Designing a minibinder against a GIY-YIG domain protein

How does a small protein hold a surface where positive charges sit beside exposed hydrophobic groups? Charged side chains give up water reluctantly, while oily ones favour burial, and a binder has to accommodate both. That is the problem posed by this site on a GIY-YIG domain-containing protein from the TACK group.

The target sequence: MMYLDRWEPLVRLLPAKGVYALIVMIPLSLTFKAGGLKEVSLSEGLYIYVGSALGQGLLPRRVARHLSFFKKLRWHVDYLLTLRCVKVVGVVASYVHEKLECDLVRKLLLKGFKPTVRGFGSSDCRCYSHLLLSPSQEVKPTTLLVEEAIRELGAEPMSVFLENLKKTQYLKSYE

The starting binder, a helical protein of 67 residues: SLKELLKEVKEYVKEASSDEDDDKILDINDKILDIIEGNPELEEFVKEHISGNQISYEEFIEILEKQ

Predicted structure:
Amino acid sequence: MMYLDRWEPLVRLLPAKGVYALIVMIPLSLTFKAGGLKEVSLSEGLYIYVGSALGQGLLPRRVARHLSFFKKLRWHVDYLLTLRCVKVVGVVASYVHEKLECDLVRKLLLKGFKPTVRGFGSSDCRCYSHLLLSPSQEVKPTTLLVEEAIRELGAEPMSVFLENLKKTQYLKSYE
Amino acid sequence: SLKELLKEVKEYVKEASSDEDDDKILDINDKILDIIEGNPELEEFVKEHISGNQISYEEFIEILEKQ
């Protein structure tokens, strides 16, 4: 039995709608084209992609789509996540009724996150970029900073770490 | 067979082309995975030829077409 990316357990853990952040590991410098953006260059590091899904039930589905093994290239982040060396290692999410993407980005910048490419994931808002470089190369410190930023917005975060689940699935994968 | 998988993937991508939402994409992915998981030869092919964590439908089709 193949253990490629069935995210049903993750979907059950996530809030039904609101704001989320994907924690993305980029293990080496990359250059690629993200849809309509010109060529994008990213250094090695740990990144955060901020998004939202405000229809009831949409956030778990949206995050599951971001994590899917197969995808149609639609958003800037799809082009990043289909690069062979790129890996999503965690998700931080919060149930909210309003679009807080830009507010969350702003809080993260104040905590030392750095903006990357102008317009990445932010065509609908005034944010410079929704793809941010973490001030830490470690997943747990990065996660704690994102959780803190969400709490400062008056919301309650939850975090899911993907590395253990995905690693277990791949280790059980047979020929 | 790889031909049957290629045909199904192309049909699913065409089916989703005009109306993209998360539920439709996830449903298509589950159908593709069901086909692969139902066939040990296809499972082995995917493991051998796809080393990344994710792949676009377009790139997957290209890999299938080269076989």

Every structure and outcome here comes from computer modelling, with nothing measured at the bench.

At the start, the binder's second helix sets acidic side chains against target arginines R6, R61, R62 and R65. Binder I32, I36, I55, Y57 and F60 gather around target F70, and the backbones of I55 and Y57 hydrogen-bond to the loop that carries it. Each round makes two binder mutations in the working design, the best so far, so neither mutation alone can take the credit or blame.

What's the verdict on L26Y+N29E? Unfavourable, with much weaker predicted binding. In the second helix, L26 lies against target R61, A64 and R65; tyrosine keeps R65 and reaches Y3, but leaves the other two. E29 still hydrogen-bonds to target S68, yet loses contact with F70 and its backbone. Perhaps the ring is too bulky, or the amide hard to replace, since glutamate cannot donate a hydrogen bond.

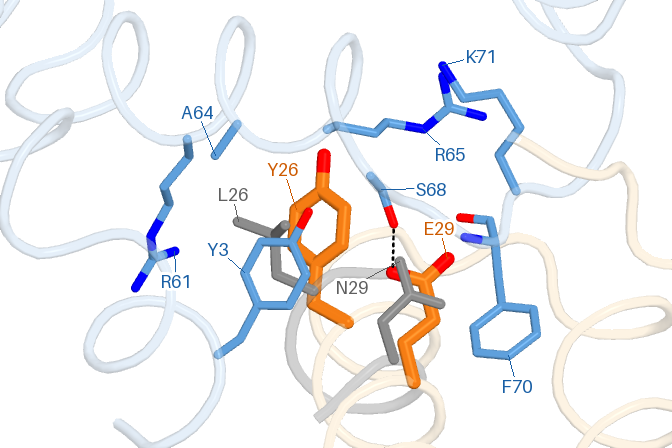
L26Y+N29E near target Y3, R61, R65, S68 and F70, with old side chains gray, new ones orange and target residues blue. Throughout, dashed lines are the polar contacts of just the one model drawn; the text counts only contacts that most of the models share.

Is it correct to say that E37N+N53H outperforms the working design? Yes, it is predicted to bind better. N37, in the second helix, gives up a salt bridge to target R6. In a binder loop, H53 trades contacts with target V86 and K87 for a place against R84. The binder repositions, and its Y12 and E15 gain backbone hydrogen bonds with target K72. The new seating may outweigh the lost charge pairing. Both mutations are carried forward.

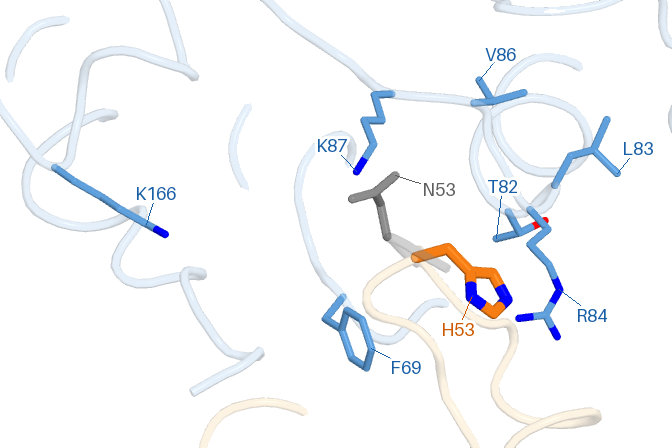
N53H beside target R84, V86 and K87.

Judge N29Y+S51G: does binding drop? Yes, in the model it drops. Tyrosine 29 touches target W7, S68 and F70, but hydrogen-bonds to the backbone of F69 instead of F70. Loop residue S51 only grazes target R84, and glycine makes no lasting contact. The binder moves, possibly to make room for the ring, so a wider reach need not mean a better fit.

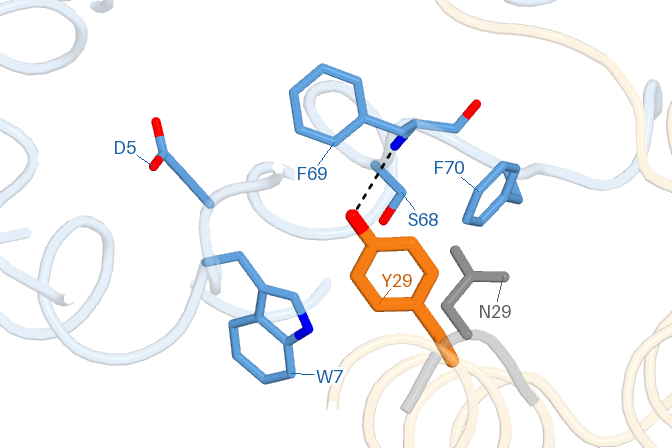
N29Y among target W7, S68, F69 and F70.

Does E43Q+Y57F strengthen or weaken the complex? It is predicted to weaken it. Q43, in the third helix, brushes target M2 and Y3, where glutamate had no steady partner. F57, in the fourth, keeps tyrosine's contacts with target F70, K71 and K72. The binder resettles and changes its partners for K72, but the contacts offer no clear cause for the loss.

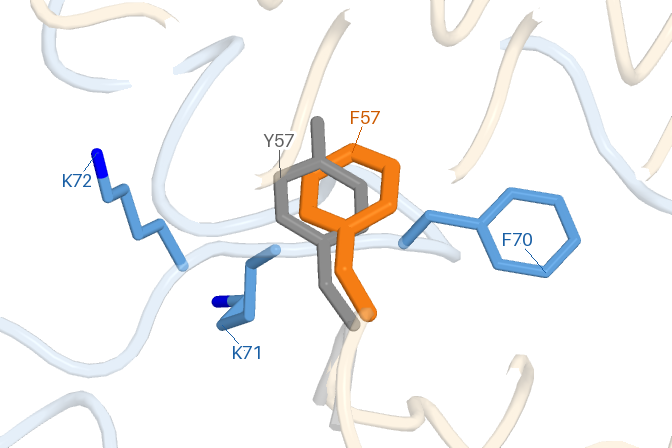
Y57F against target F70, K71 and K72.

What should we make of N29F+E43K? Predicted binding is much weaker, and the model cannot place the binder reliably. E43 has no steady target contact to lose, whereas N29 hydrogen-bonds to the backbone of target F70. Phenylalanine's side chain cannot do that, which makes it the likelier suspect.

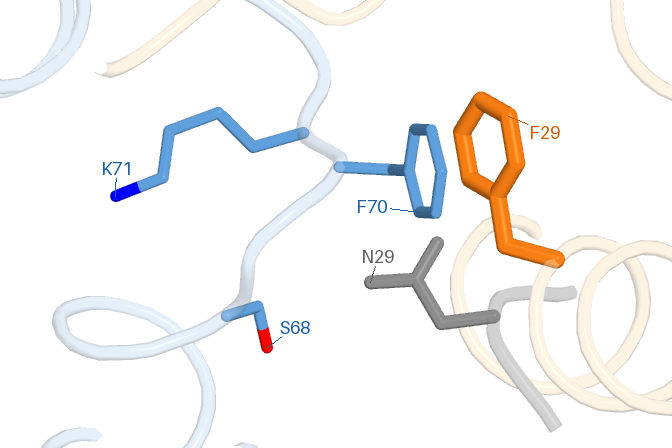
N29F, laid onto the earlier design's pose, near target S68, F70 and K71.

Does I36D+N37V outperform the working design? No, it is predicted to fall far behind, again without a dependable binding arrangement. In the second helix, I36 rests on target F70, while N37 has no regular partner. A negative charge beside that ring may be costly, and neither aspartate nor valine is a good helix former.

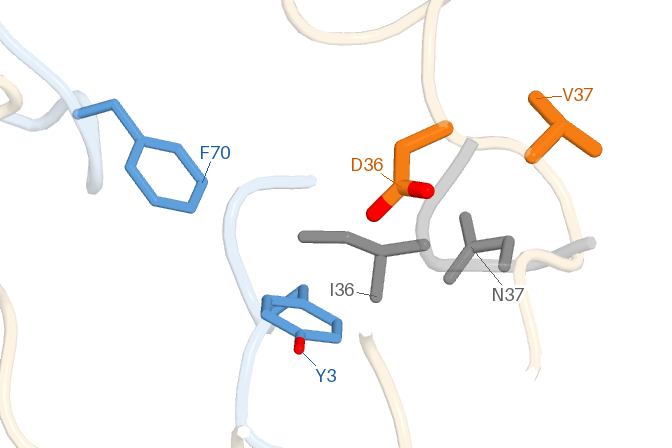
I36D+N37V, laid onto the earlier design's pose, with target Y3 and F70.

Consider A16T+D23N: does binding drop? Yes, the predicted binding falls. Loop residue T16 gains a hydrogen bond and closer contact with target K72. In the second helix, however, N23 offers target R61 a neutral hydrogen bond where aspartate made a salt bridge. A plausible reading is that this arginine prefers a charged partner.

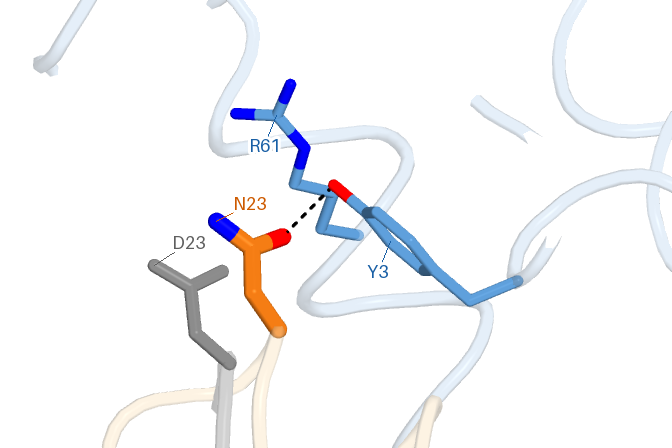
D23N beside target Y3 and R61.

Does Y12Q+E15D strengthen or weaken the complex? Neither, as modelled. Both first-helix positions lose their backbone hydrogen bonds with target K72, and the Y12 ring's contact goes too. The binder adjusts, and its A16 picks up a backbone bond with K72, which suggests that this lysine accepts alternative partners. The working design stays unchanged.

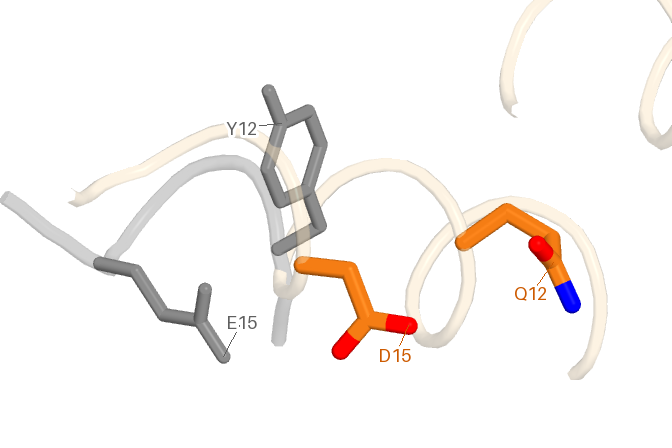
Y12Q+E15D, with the old binder laid onto the new pose and no target residue close enough to be drawn.

What's the verdict on I36T+E43K? Favourable: predicted binding improves. T36 only skims target F70, where isoleucine made firmer contact, while the previously unengaged position 43 now hydrogen-bonds to the backbone of target E175. The binder repositions as well. Threonine is small and uncharged, which may be why it is tolerated where aspartate apparently is not. E43K also appeared in the heavy loss with N29F, so its partner matters. Both mutations join the working design.

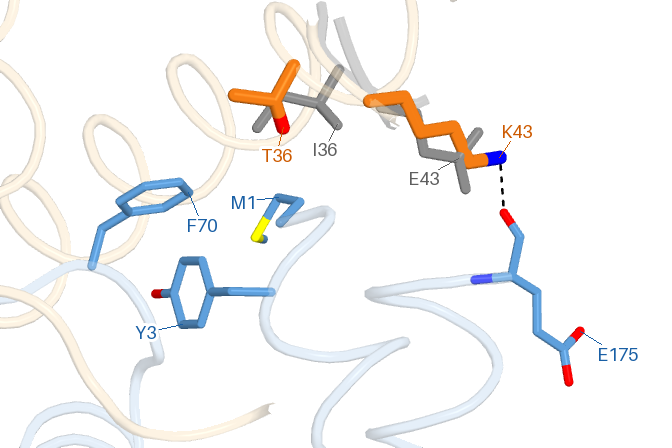
I36T+E43K with target M1, Y3, F70 and E175.

Is it fair to say that A16Q+L26P outperforms the working design? No, it is predicted to underperform badly. Q16 touches target K72 but loses the backbone hydrogen bond. L26 nestles among target Y3, R61, A64 and R65, and proline holds none of them. Proline also lacks the backbone NH that a helix relies on, so it may distort the second helix.

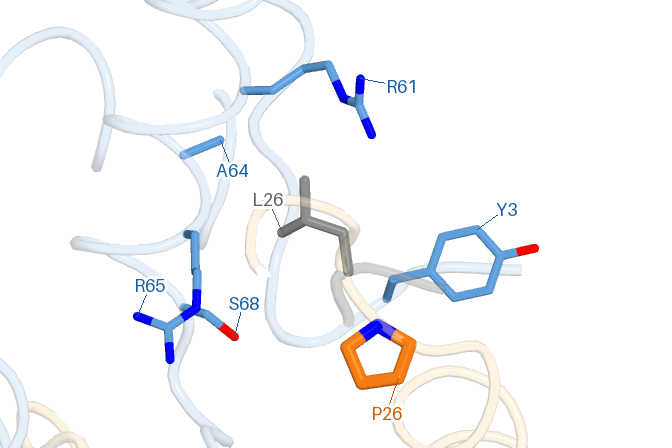
L26P facing target Y3, R61, A64, R65 and S68.

Judge S56A+E58K: does binding drop? Yes, sharply in the prediction, which leaves the binder's position uncertain. Loop residue S56 lies against target L73, and E58 in the fourth helix just reaches it. Such modest contacts don't explain the result. Serine may cap that helix, or the new lysine may be repelled by nearby target K71.

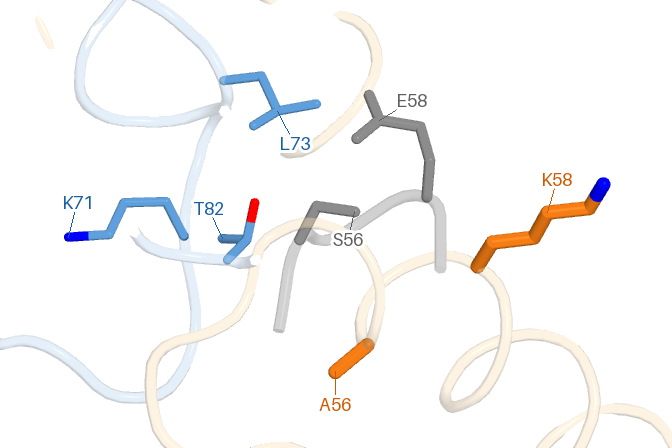
S56A+E58K, laid onto the earlier design's pose, near target K71, L73 and T82.

Does I32Q+I55V strengthen or weaken the complex? It greatly weakens the modelled complex, and no trustworthy arrangement emerges. Second-helix I32 and loop residue I55 both touch target F70, and I55 also pairs backbone to backbone with target F69 and K71. Making one polar and the other shorter probably erodes the hydrophobic cradle around F70.

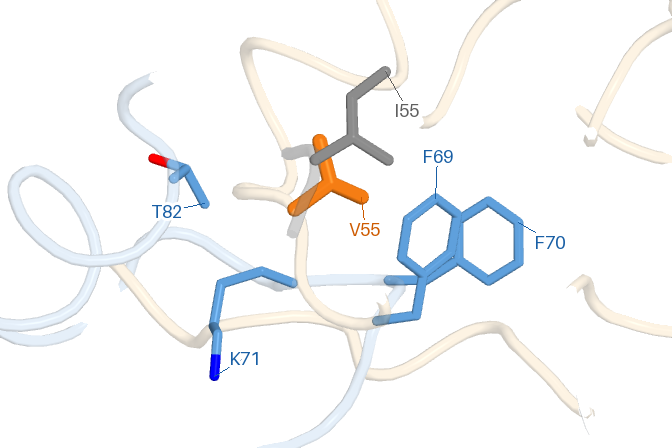
I55V, laid onto the earlier design's pose, beside target F69, F70 and K71.

How does D19E+I55M fare? Unfavourably, with much weaker predicted binding. Loop residue E19 keeps its backbone hydrogen bond with target K72. M55 retains the backbone pairing and the contact with target F70, but no longer rests against F69, and the binder moves. Methionine is hydrophobic too, so isoleucine's particular shape may matter.

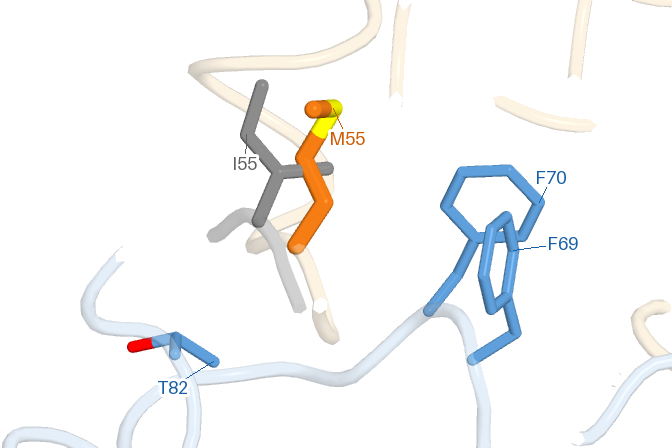
I55M beside target F69, F70 and T82.

Is it correct to say that N39D+Y57F outperforms the working design? Yes, the model puts it ahead. Loop position 39 has no steady target contact before or after, and F57 preserves the contacts with target F70, K71 and K72. Elsewhere, binder D22, D23 and L26 gain contacts with target R61, M1 and W7, respectively. The mutated residues' own contacts don't explain the gain, and since Y57F lost alongside E43Q, context seems to matter. Both mutations are kept.

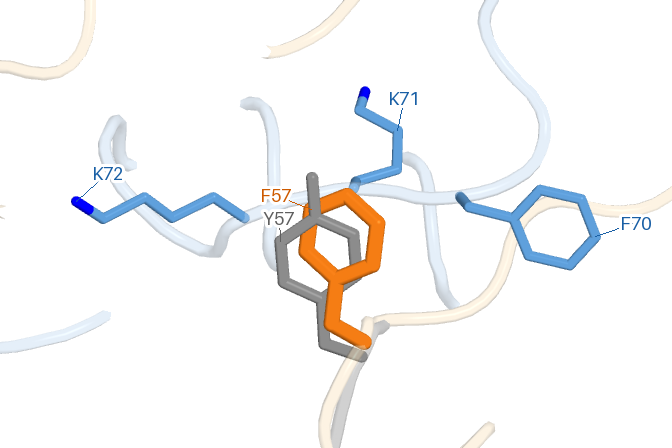
Y57F alongside target F70, K71 and K72.

Take S17A+E20K: does binding drop? Yes, predicted binding drops steeply. Both sit in the loop before the second helix. A17 keeps the backbone hydrogen bond with target K72, but where E20 lay against K72, lysine only grazes K72 and R74. Repulsion between like charges is a natural explanation.

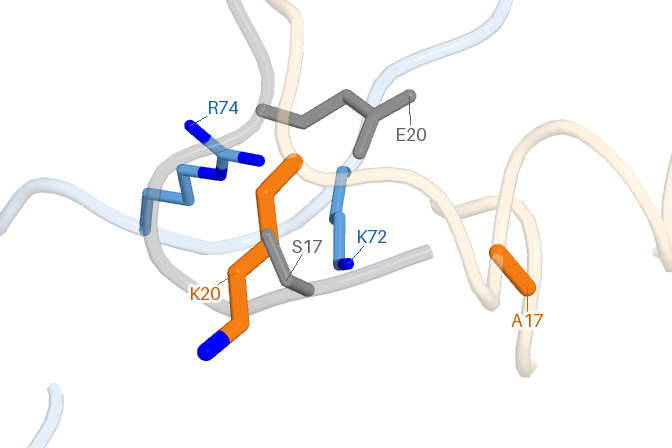
S17A+E20K near target K72 and R74.

Does N29Q+I55G strengthen or weaken the complex? It is predicted to weaken it severely, with no reliable placement of the binder. By now N29 hydrogen-bonds to both target Y170 and the F70 backbone, and glutamine's extra length may misplace the amide. Glycine removes I55's side chain from target F70 and probably loosens the loop that pairs with target F69 and K71.

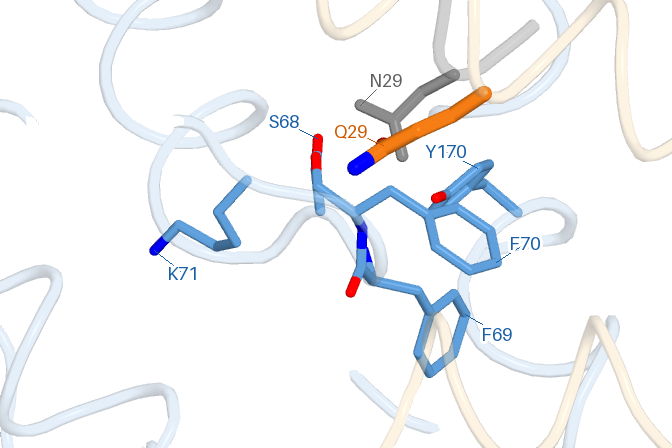
N29Q, laid onto the earlier design's pose, near target S68, F70 and Y170.

What's the verdict on I50L+F60V? Unfavourable, with far weaker predicted binding. Third-helix I50 fits against target F69, F70 and Y174, whereas leucine makes only glancing contact with F69. In the fourth helix, V60 still touches F70, with a smaller side chain. Both replacements are hydrophobic, so shape and volume are the likely issues.

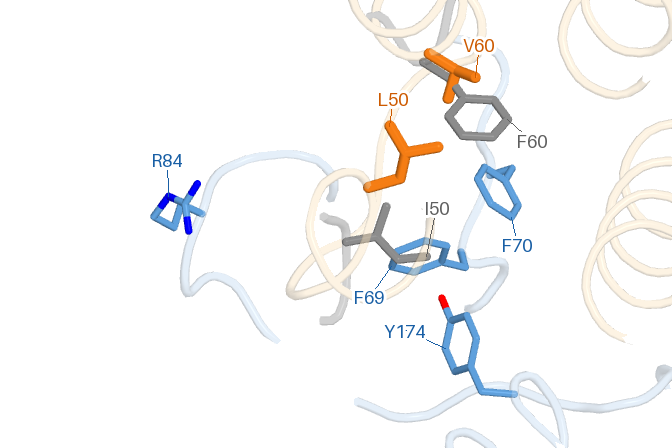
I50L+F60V with target F69, F70, R84 and Y174.

Does D30Y+I50V outperform the working design? No, it is predicted to underperform. In the second helix, Y30 reaches target D5, R6 and W7 and hydrogen-bonds to the W7 backbone, but gives up aspartate's salt bridge with R6 and contact with Y3. V50 keeps target F69 while losing F70 and Y174. The new contacts apparently fail to repay those losses.

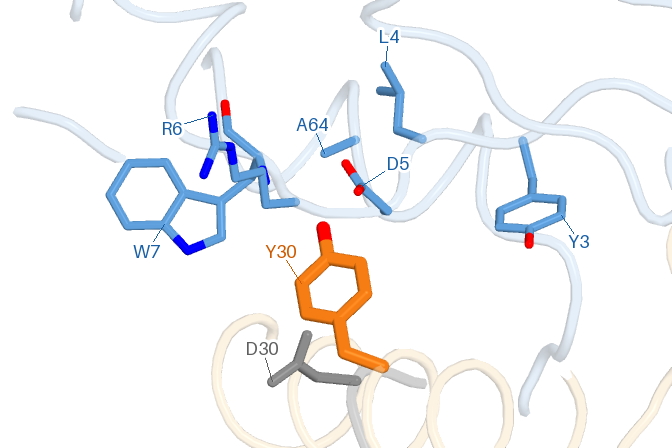
D30Y near target Y3, D5, R6 and W7.

The best design overall is therefore the one reached with N39D+Y57F. It carries I36T+E37N+N39D+E43K+N53H+Y57F, has a confidently modelled interface, and is predicted to bind far better than the start.

Its sequence: SLKELLKEVKEYVKEASSDEDDDKILDINDKILDITNGDPELKEFVKEHISGHQISFEEFIEILEKQ

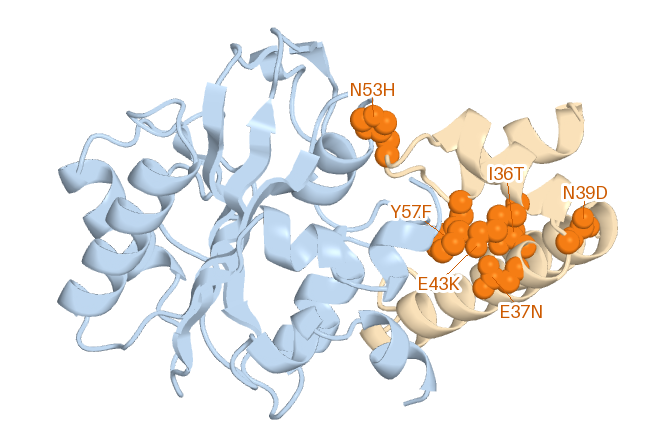
The whole final complex, with the target pale blue, the binder pale orange and side chains that differ from the start as orange spheres.

So what does this target want from a binder? The predictions favour a closely fitted hydrophobic cradle for target F70, built from binder I32, I50, I55, F60 and an aromatic residue at 57. Binder residues 55 and 57 add backbone pairing with that target loop, and Q54 hydrogen-bonds to target H66 and K71. They favour leucine at 26, against target Y3, W7 and the R61 to R65 stretch, and asparagine at 29, bonding to the F70 backbone and Y170. Every pair that changes 26, 29, 50 or 55 is predicted to bind less well.

Around this core, the predictions favour acidic side chains: binder D22 and D23 facing target R61, R62 and R65, D30 and D34 facing R6, and E20 beside K72. In the final model, binder T36 and K43 help enclose target Y174, and H53 rests on R84. Binder positions 12 and 15 look forgiving, and the salt bridge from 37 appears dispensable. The changes to avoid, as far as paired mutations can tell us, are proline in the second helix, positive charge near target K72 and R74, loss of the acids at 23 and 30, and reshaped or more polar side chains in the cradle around F70.